Student: The target is an Archease domain-containing protein from the Terrabacteria group.

Target sequence: MRSFEVINHTADVGILAHGSTLPELFETMAEGLFSFIVDAGSVESRVRLERRVEADDLEELLVAWLNSLITMLSAESFVPKTFVVDEVSENRLRATVHGEPVDPVRHRFRLDVKAATYHMLEISESGGGWSARVIFDV

Starting binder: MTKEEALEELKKRFPGNKEAMAILDQLANLSRINQVLVKQMSKIAKKEDEESQELFDRYVEFLRNQ

Predicted complex (target, then binder):
Amino acid sequence: MRSFEVINHTADVGILAHGSTLPELFETMAEGLFSFIVDAGSVESRVRLERRVEADDLEELLVAWLNSLITMLSAESFVPKTFVVDEVSENRLRATVHGEPVDPVRHRFRLDVKAATYHMLEISESGGGWSARVIFDV
Amino acid sequence: MTKEEALEELKKRFPGNKEAMAILDQLANLSRINQVLVKQMSKIAKKEDEESQELFDRYVEFLRNQ
């Protein structure tokens, strides 16, 4: 017997983030993302991990950055709390991510975010700094 | 068997296991299933025995259908 069923359900979460600098924008977007995923007060910064991300342009870099953080949680069971972008250009990012391994007793989880998407993706620079809009698949 | 009956039976299979209780409580109170918690609980249930894993898999099905 073979069967399948189409489940039509769309629930997206979006973040509009601002930063005075490009590193701050990437940091702030990551903070916003994880504010949906887990109660930050339940997570301690016990461990630091380096992340390196490369992409073909800045928009792809932002999506790759956020998806790498989602994968740290989903695949590596590490809960990010603090994000320090050490280097960022149009095609490359190096960051230090502080957090700790998942602890189901202490950590209070919220929304499960599957991926950052390209839907309505926008990143721009103006006289007030940097802004970005990212829609996440939940 | 109902979702609530499955949950209560799961809790009985892990007496004194603080991690299992914390995971099950969170899963029961969240409006959407959380895959991080499911992964962690699946590891605990699989380590216990096949019946625990099957019961947890059934509970997850209840959560997905709500």

Tutor: None of these binders has been made or assayed; both the structures and the effects on binding are predictions.

Student: What happens with I to W at position 23 and I to K at position 33 of the binder?

Tutor: I23, in helix 2, rests against the target's P104, while I33, in a loop, only grazes the target's D112. Predicted binding is reduced, and the starting design remains the reference. The variant has no reliable bound structure. Tryptophan may be too bulky beside P104, but the two substitutions cannot be separated.

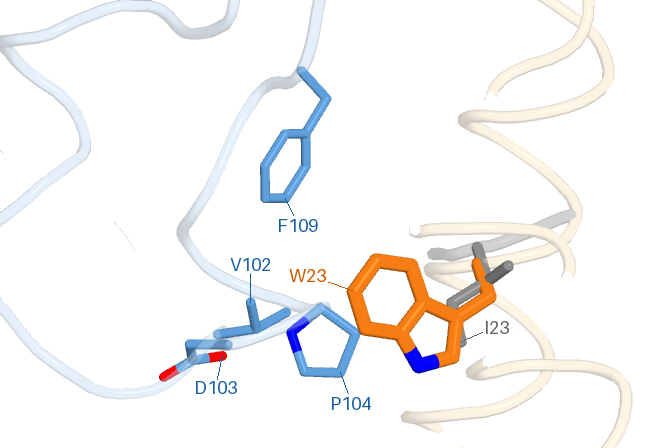
I to W at position 23 near target V102, P104 and F109, with the old side chain gray, the new one orange and target residues blue. The close-ups each come from a single predicted structure, whose polar contacts are dashed; the text goes by what most predictions agree on, which may be fewer bonds.

Student: And N to G at position 34 with Q to E at position 40?

Tutor: The loop residue N34 hydrogen-bonds to the backbone of target R110. Q40, in helix 3, hydrogen-bonds to target S77 and lies against V102 and P104. Predicted binding is essentially unchanged, so the reference stays. Both hydrogen bonds disappear and G34 merely brushes D112, but E40 keeps the packing. Neither bond seems essential.

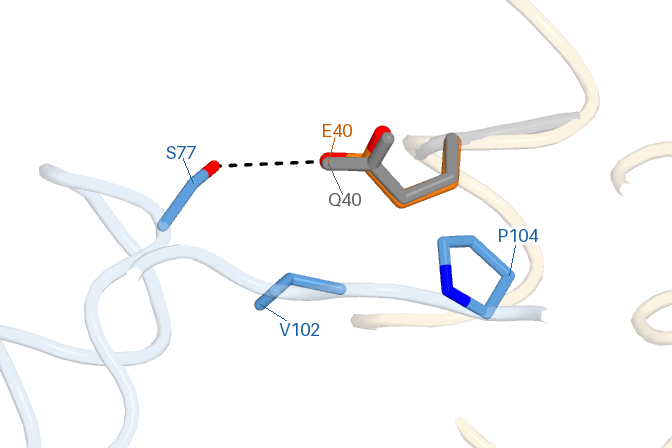
Q to E at position 40, with target S77, V102 and P104.

Student: What about Q to N at position 26 with N to V at position 34?

Tutor: Q26, in helix 2, hydrogen-bonds to the target backbone at P104, H107 and F109, and N34 does so at R110. This variant scores below the reference and is dropped. Its placement is uncertain. The shorter asparagine may not reach that backbone, though valine could also be responsible.

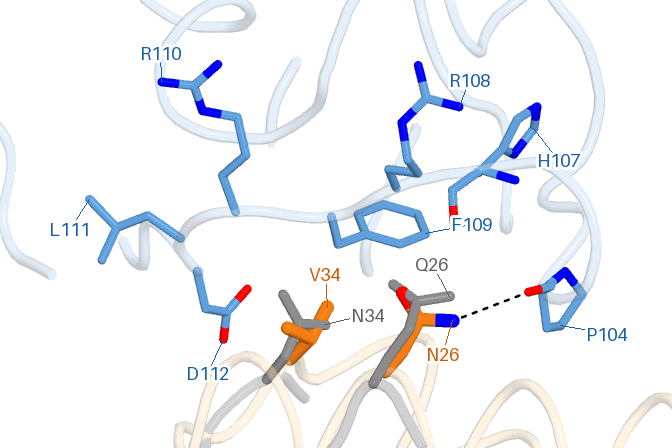
Q to N at position 26 and N to V at position 34, with target P104 and H107 through D112.

Student: Suppose we take R to L at position 32 and Q to S at position 35.

Tutor: The loop residue R32 lightly touches target A11 and L111. Q35, in helix 3, lies against target D112 and hydrogen-bonds to it through its own backbone. The pair is predicted to strengthen binding and becomes the reference. L32 only skims L111, while S35 keeps the backbone bond and adds one from its side chain. A short hydroxyl plausibly suits the nearby carboxylate, but either substitution could supply the gain.

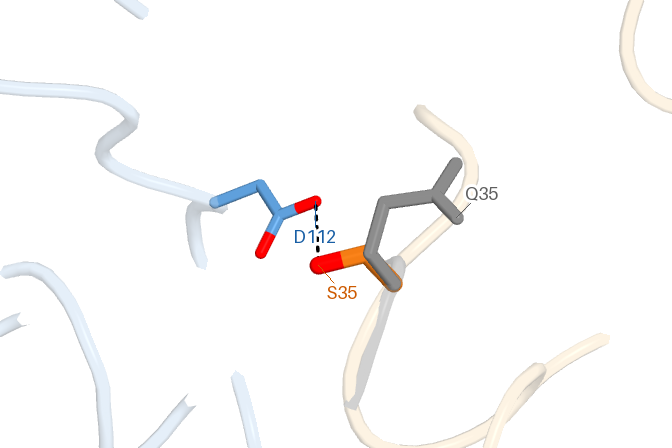
Q to S at position 35, with target D112.

Student: How does K to F at position 18 fare with N to Y at position 34?

Tutor: K18, in helix 2, just reaches target V105, and N34 bonds to the R110 backbone. Predicted binding is sharply reduced, so both are discarded. No dependable complex emerges. Tyrosine might crowd the loop against the target, or phenylalanine might disturb helix 2.

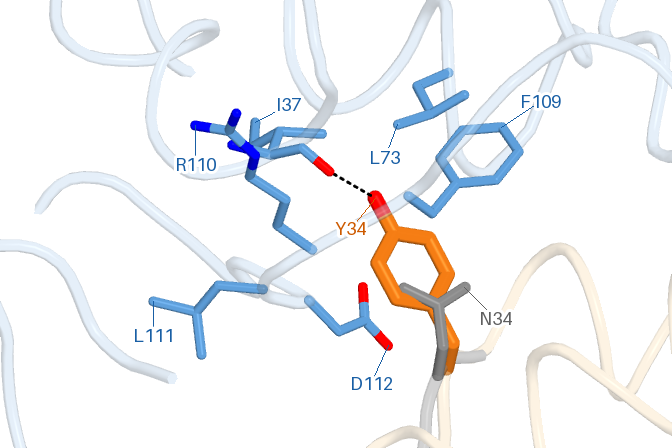
N to Y at position 34, with target L73 and F109 through D112.

Student: What of Q to K at position 26 with N to G at position 34?

Tutor: Q26 has its backbone hydrogen bonds and, in this reference, also leans on target R108; N34 bonds to R110. The variant scores far below the reference and is set aside, with no trustworthy bound arrangement. Glycine was tolerated in an earlier pair, so suspicion falls on lysine. Unlike an amide, it cannot both donate and accept hydrogen bonds, and it brings positive charge near R108.

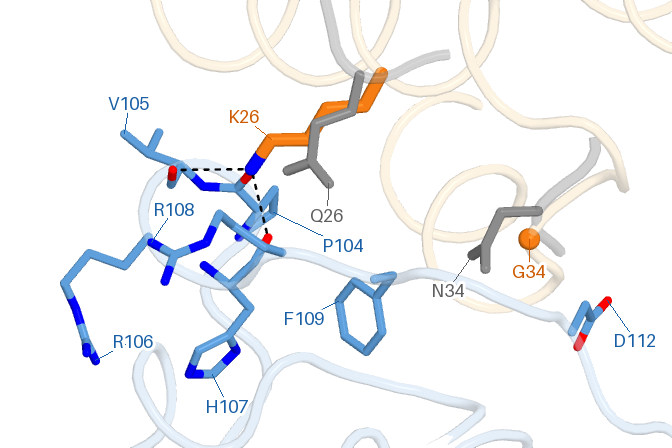
Q to K at position 26 and N to G at position 34, with target P104 through F109 and D112.

Student: And N to Y at position 34 with V to Y at position 36?

Tutor: N34 bonds to R110, and V36, in helix 3, nestles among target L73, V102 and F109. These substitutions are predicted to weaken binding greatly and are not kept. The binder's position is unresolved. That hydrophobic patch may lack room for tyrosine, although Y34 appears in the other poor pair too.

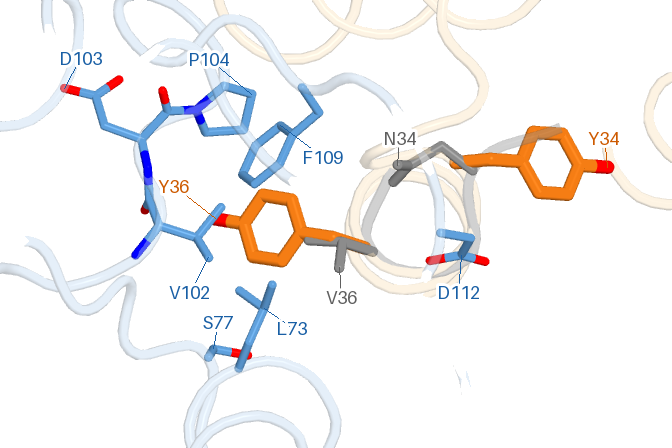
V to Y at position 36 and N to Y at position 34, overlaid on the earlier design's pose, with target L73, V102, F109 and D112.

Student: What comes of I to A at position 33 and S to Q at position 42?

Tutor: I33 grazes target D112, and S42, in helix 3, has no lasting target contact. Predicted binding is improved, making this the new reference. A33 still grazes D112 and Q42 gains no steady partner, so the contacts do not explain the gain.

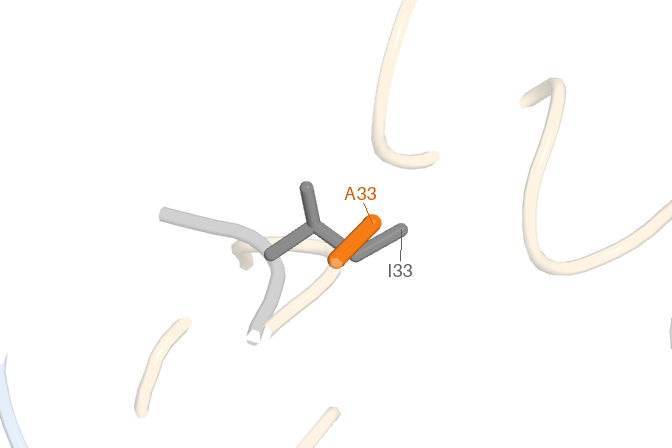
I to A at position 33, with no target residue close enough to draw.

Student: What about K to E at position 18 alone?

Tutor: K18 makes only glancing contact with target V105. The variant scores about level with the reference, which stays. E18 sits more firmly against V105, yet reversing the charge seems to matter little here.

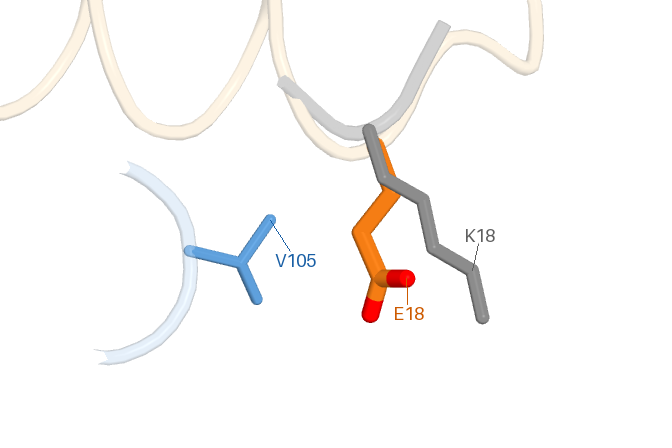
K to E at position 18, with target V105.

Student: And N to H at position 34?

Tutor: N34 still holds the backbone of target R110. This substitution is predicted to strengthen binding and is carried forward. H34 gives up that hydrogen bond and settles against target F109 and D112. Its compact, polar ring probably suits a spot between an aromatic side chain and an acidic one.

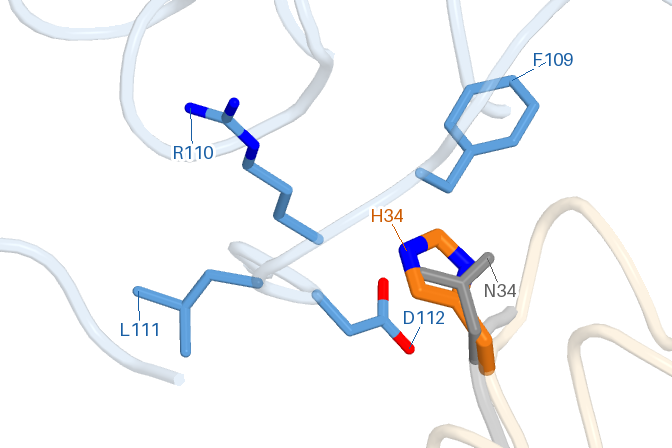
N to H at position 34, with target F109 through D112.

Student: How about L to R at position 32 with D to E at position 57?

Tutor: L32 now lightly touches target D112, while D57, in helix 4, makes no steady target contact. Predicted binding is greatly reduced, and the reference stands. The complex cannot be modelled with confidence. Arginine is the more drastic change and lies nearer the interface, but this pair alone cannot establish the cause.

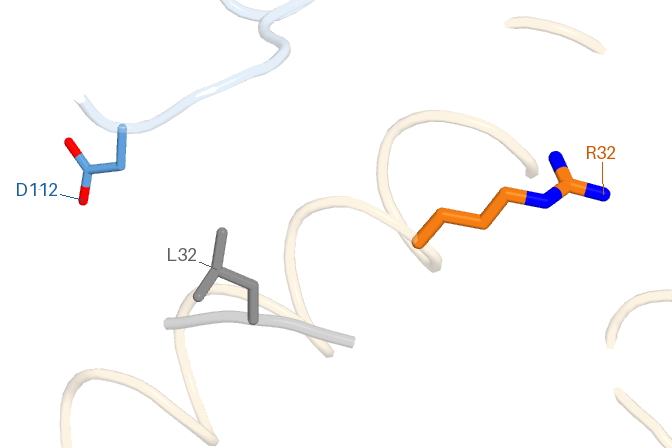
L to R at position 32, overlaid on the earlier design's pose, with target D112.

Student: What does E to T at position 19 do?

Tutor: E19, in helix 2, brushes target P104 and V105. Predicted binding is much the same, so the substitution is not adopted. T19 rests against P104, apparently too small a change to matter.

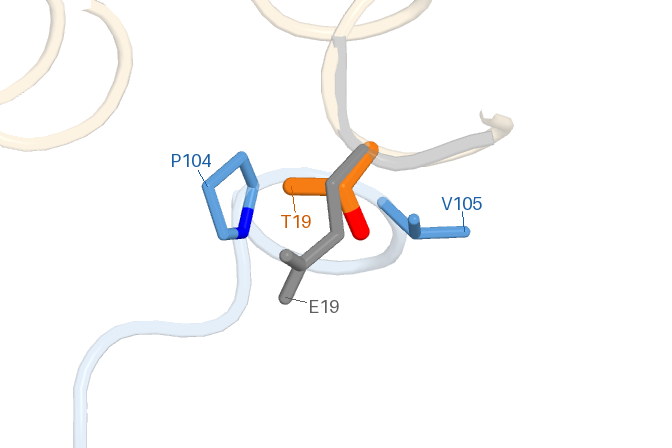
E to T at position 19, with target P104 and V105.

Student: And S to K at position 35 with L to K at position 37?

Tutor: S35 hydrogen-bonds to target D112, and L37, in helix 3, presses against target F109. The variant scores well below the reference and is dropped. It has no convincing bound structure. Lysine may be too long to replace serine's bond, despite the favorable charge, and may be too polar against F109.

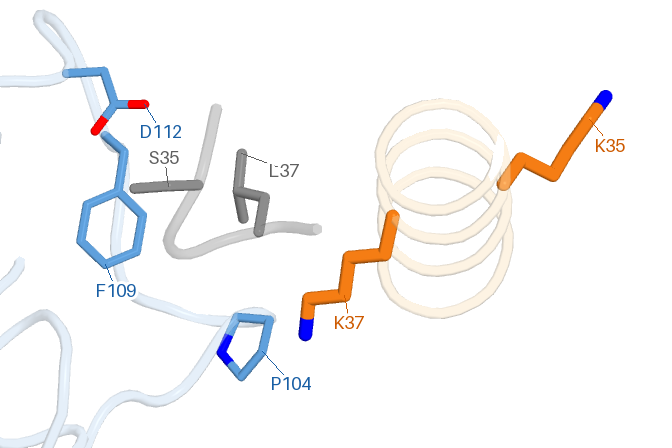
S to K at position 35 and L to K at position 37, overlaid on the earlier design's pose, with target P104, F109 and D112.

Student: What about L to S at position 37 by itself?

Tutor: L37 covers target F109. Predicted binding is severely reduced, so leucine stays. Again the placement is unreliable, but now one substitution is responsible. The position probably needs a substantial hydrophobic side chain, which would also fit the lysine result.

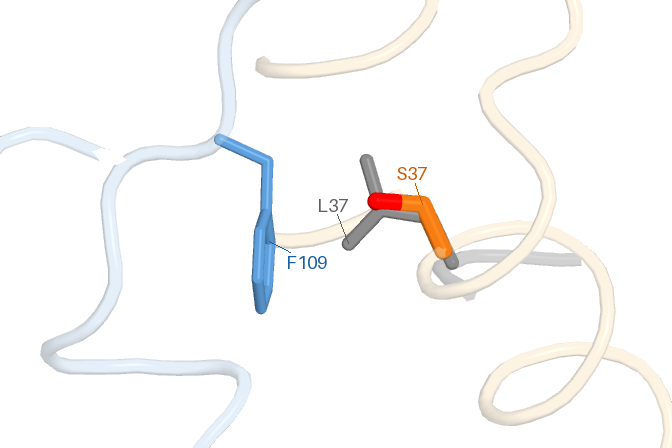
L to S at position 37, with target F109.

Student: And L to R at position 32 on its own?

Tutor: L32 has only its faint contact with target D112. Arginine is predicted to weaken binding markedly and is not kept, giving no reliable complex. It is therefore harmful without the substitution at 57, and leucine may have contributed to the earlier gain alongside S35. So faint a contact does not explain this; leucine might help shape the binder's loop.

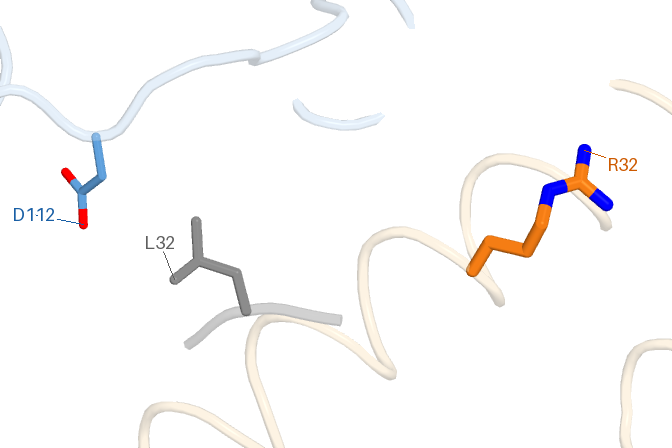
L to R at position 32, overlaid on the earlier design's pose, with target D112.

Student: What happens with I to L at position 23 and V to L at position 36?

Tutor: I23 rests on target P104, and V36 on target L73, V102 and F109. The variant scores below the reference, which is retained. L23 keeps P104, but L36 loses V102. Elsewhere, Q26 leaves target R108, Q40 leaves V102, and the binder's K39 loses its hydrogen bond to the target's A75 backbone. The longer side chain at 36 may nudge the binder outward, though L23 could contribute.

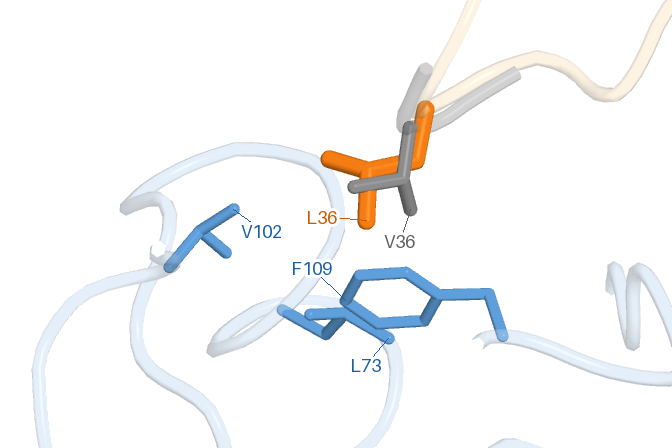
V to L at position 36, with target L73, V102 and F109.

Student: What of K to E at position 47 with E to K at position 48?

Tutor: Both lie in helix 3 without a stable target contact. Predicted binding is about unchanged, and the reference stays. Neither new residue finds a target partner, and the swap preserves net charge, which likely explains the indifference.

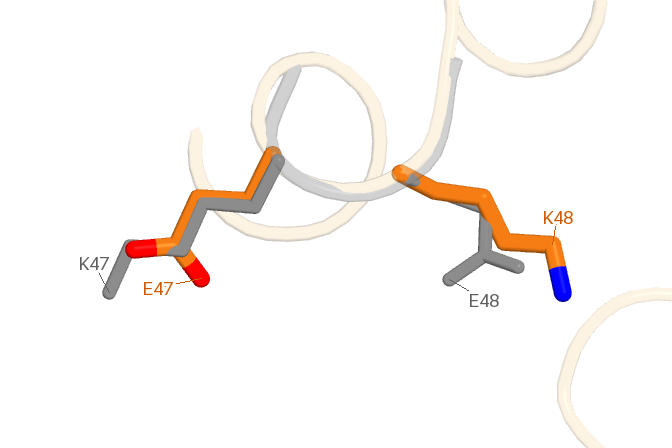
K to E at position 47 and E to K at position 48, with no target residue close enough to draw.

Student: And S to D at position 35 with K to H at position 39?

Tutor: S35 hydrogen-bonds to target D112, and K39, in helix 3, to the target backbone at S74 and A75. Predicted binding is strongly reduced, so neither is kept. D35 retains the backbone bond and forms a salt bridge with target K114, but presses its negative charge against D112. H39 loses lysine's bonds and only skims target S77. Repulsion and lost reach probably outweigh the salt bridge, in unknown proportions.

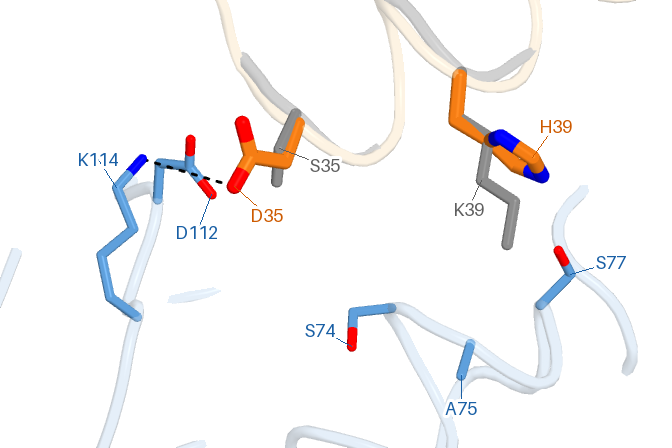
S to D at position 35 and K to H at position 39, with target S74, A75, S77, D112 and K114.

Student: Which design is best overall?

Tutor: The reference carrying L32, A33, H34, S35 and Q42. It scores far above the start, and its interface is predicted with confidence.

Final binder: MTKEEALEELKKRFPGNKEAMAILDQLANLSLAHSVLVKQMQKIAKKEDEESQELFDRYVEFLRNQ

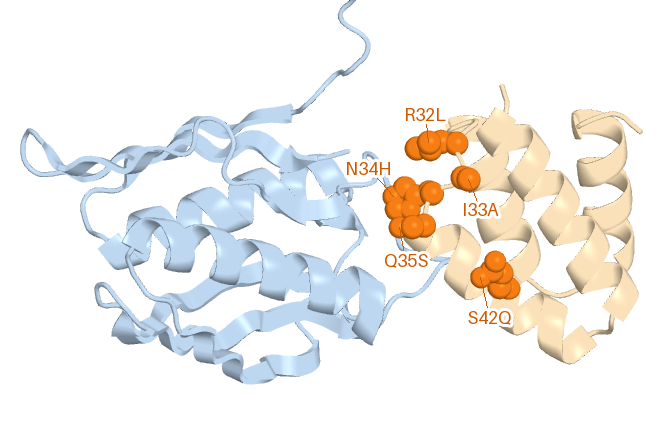
The whole final complex, with the target pale blue, the binder pale orange and side chains differing from the start as orange spheres.

Student: What does this target want from a binder?

Tutor: The predictions favor a close hydrophobic fit: a compact valine at binder position 36 among target L73, V102 and F109, leucine at 37 on F109, and A22 and I23 against V105 and P104. Around these, they favor polar groups of suitable reach: Q26 for the target backbone at P104, H107 and F109, K39 for that at S74 and A75, and S35 for D112. Q40 packs against V102 and P104, though its bond to S77 seems dispensable. In the binder's loop, histidine at 34 and leucine at 32 are preferred.

The clearest things to avoid are arginine at 32 and serine at 37. Paired substitutions also argue, less directly, against larger residues at 36, tryptophan at 23, tyrosine at 34, charge at 35 or 37, and replacing Q26 or K39.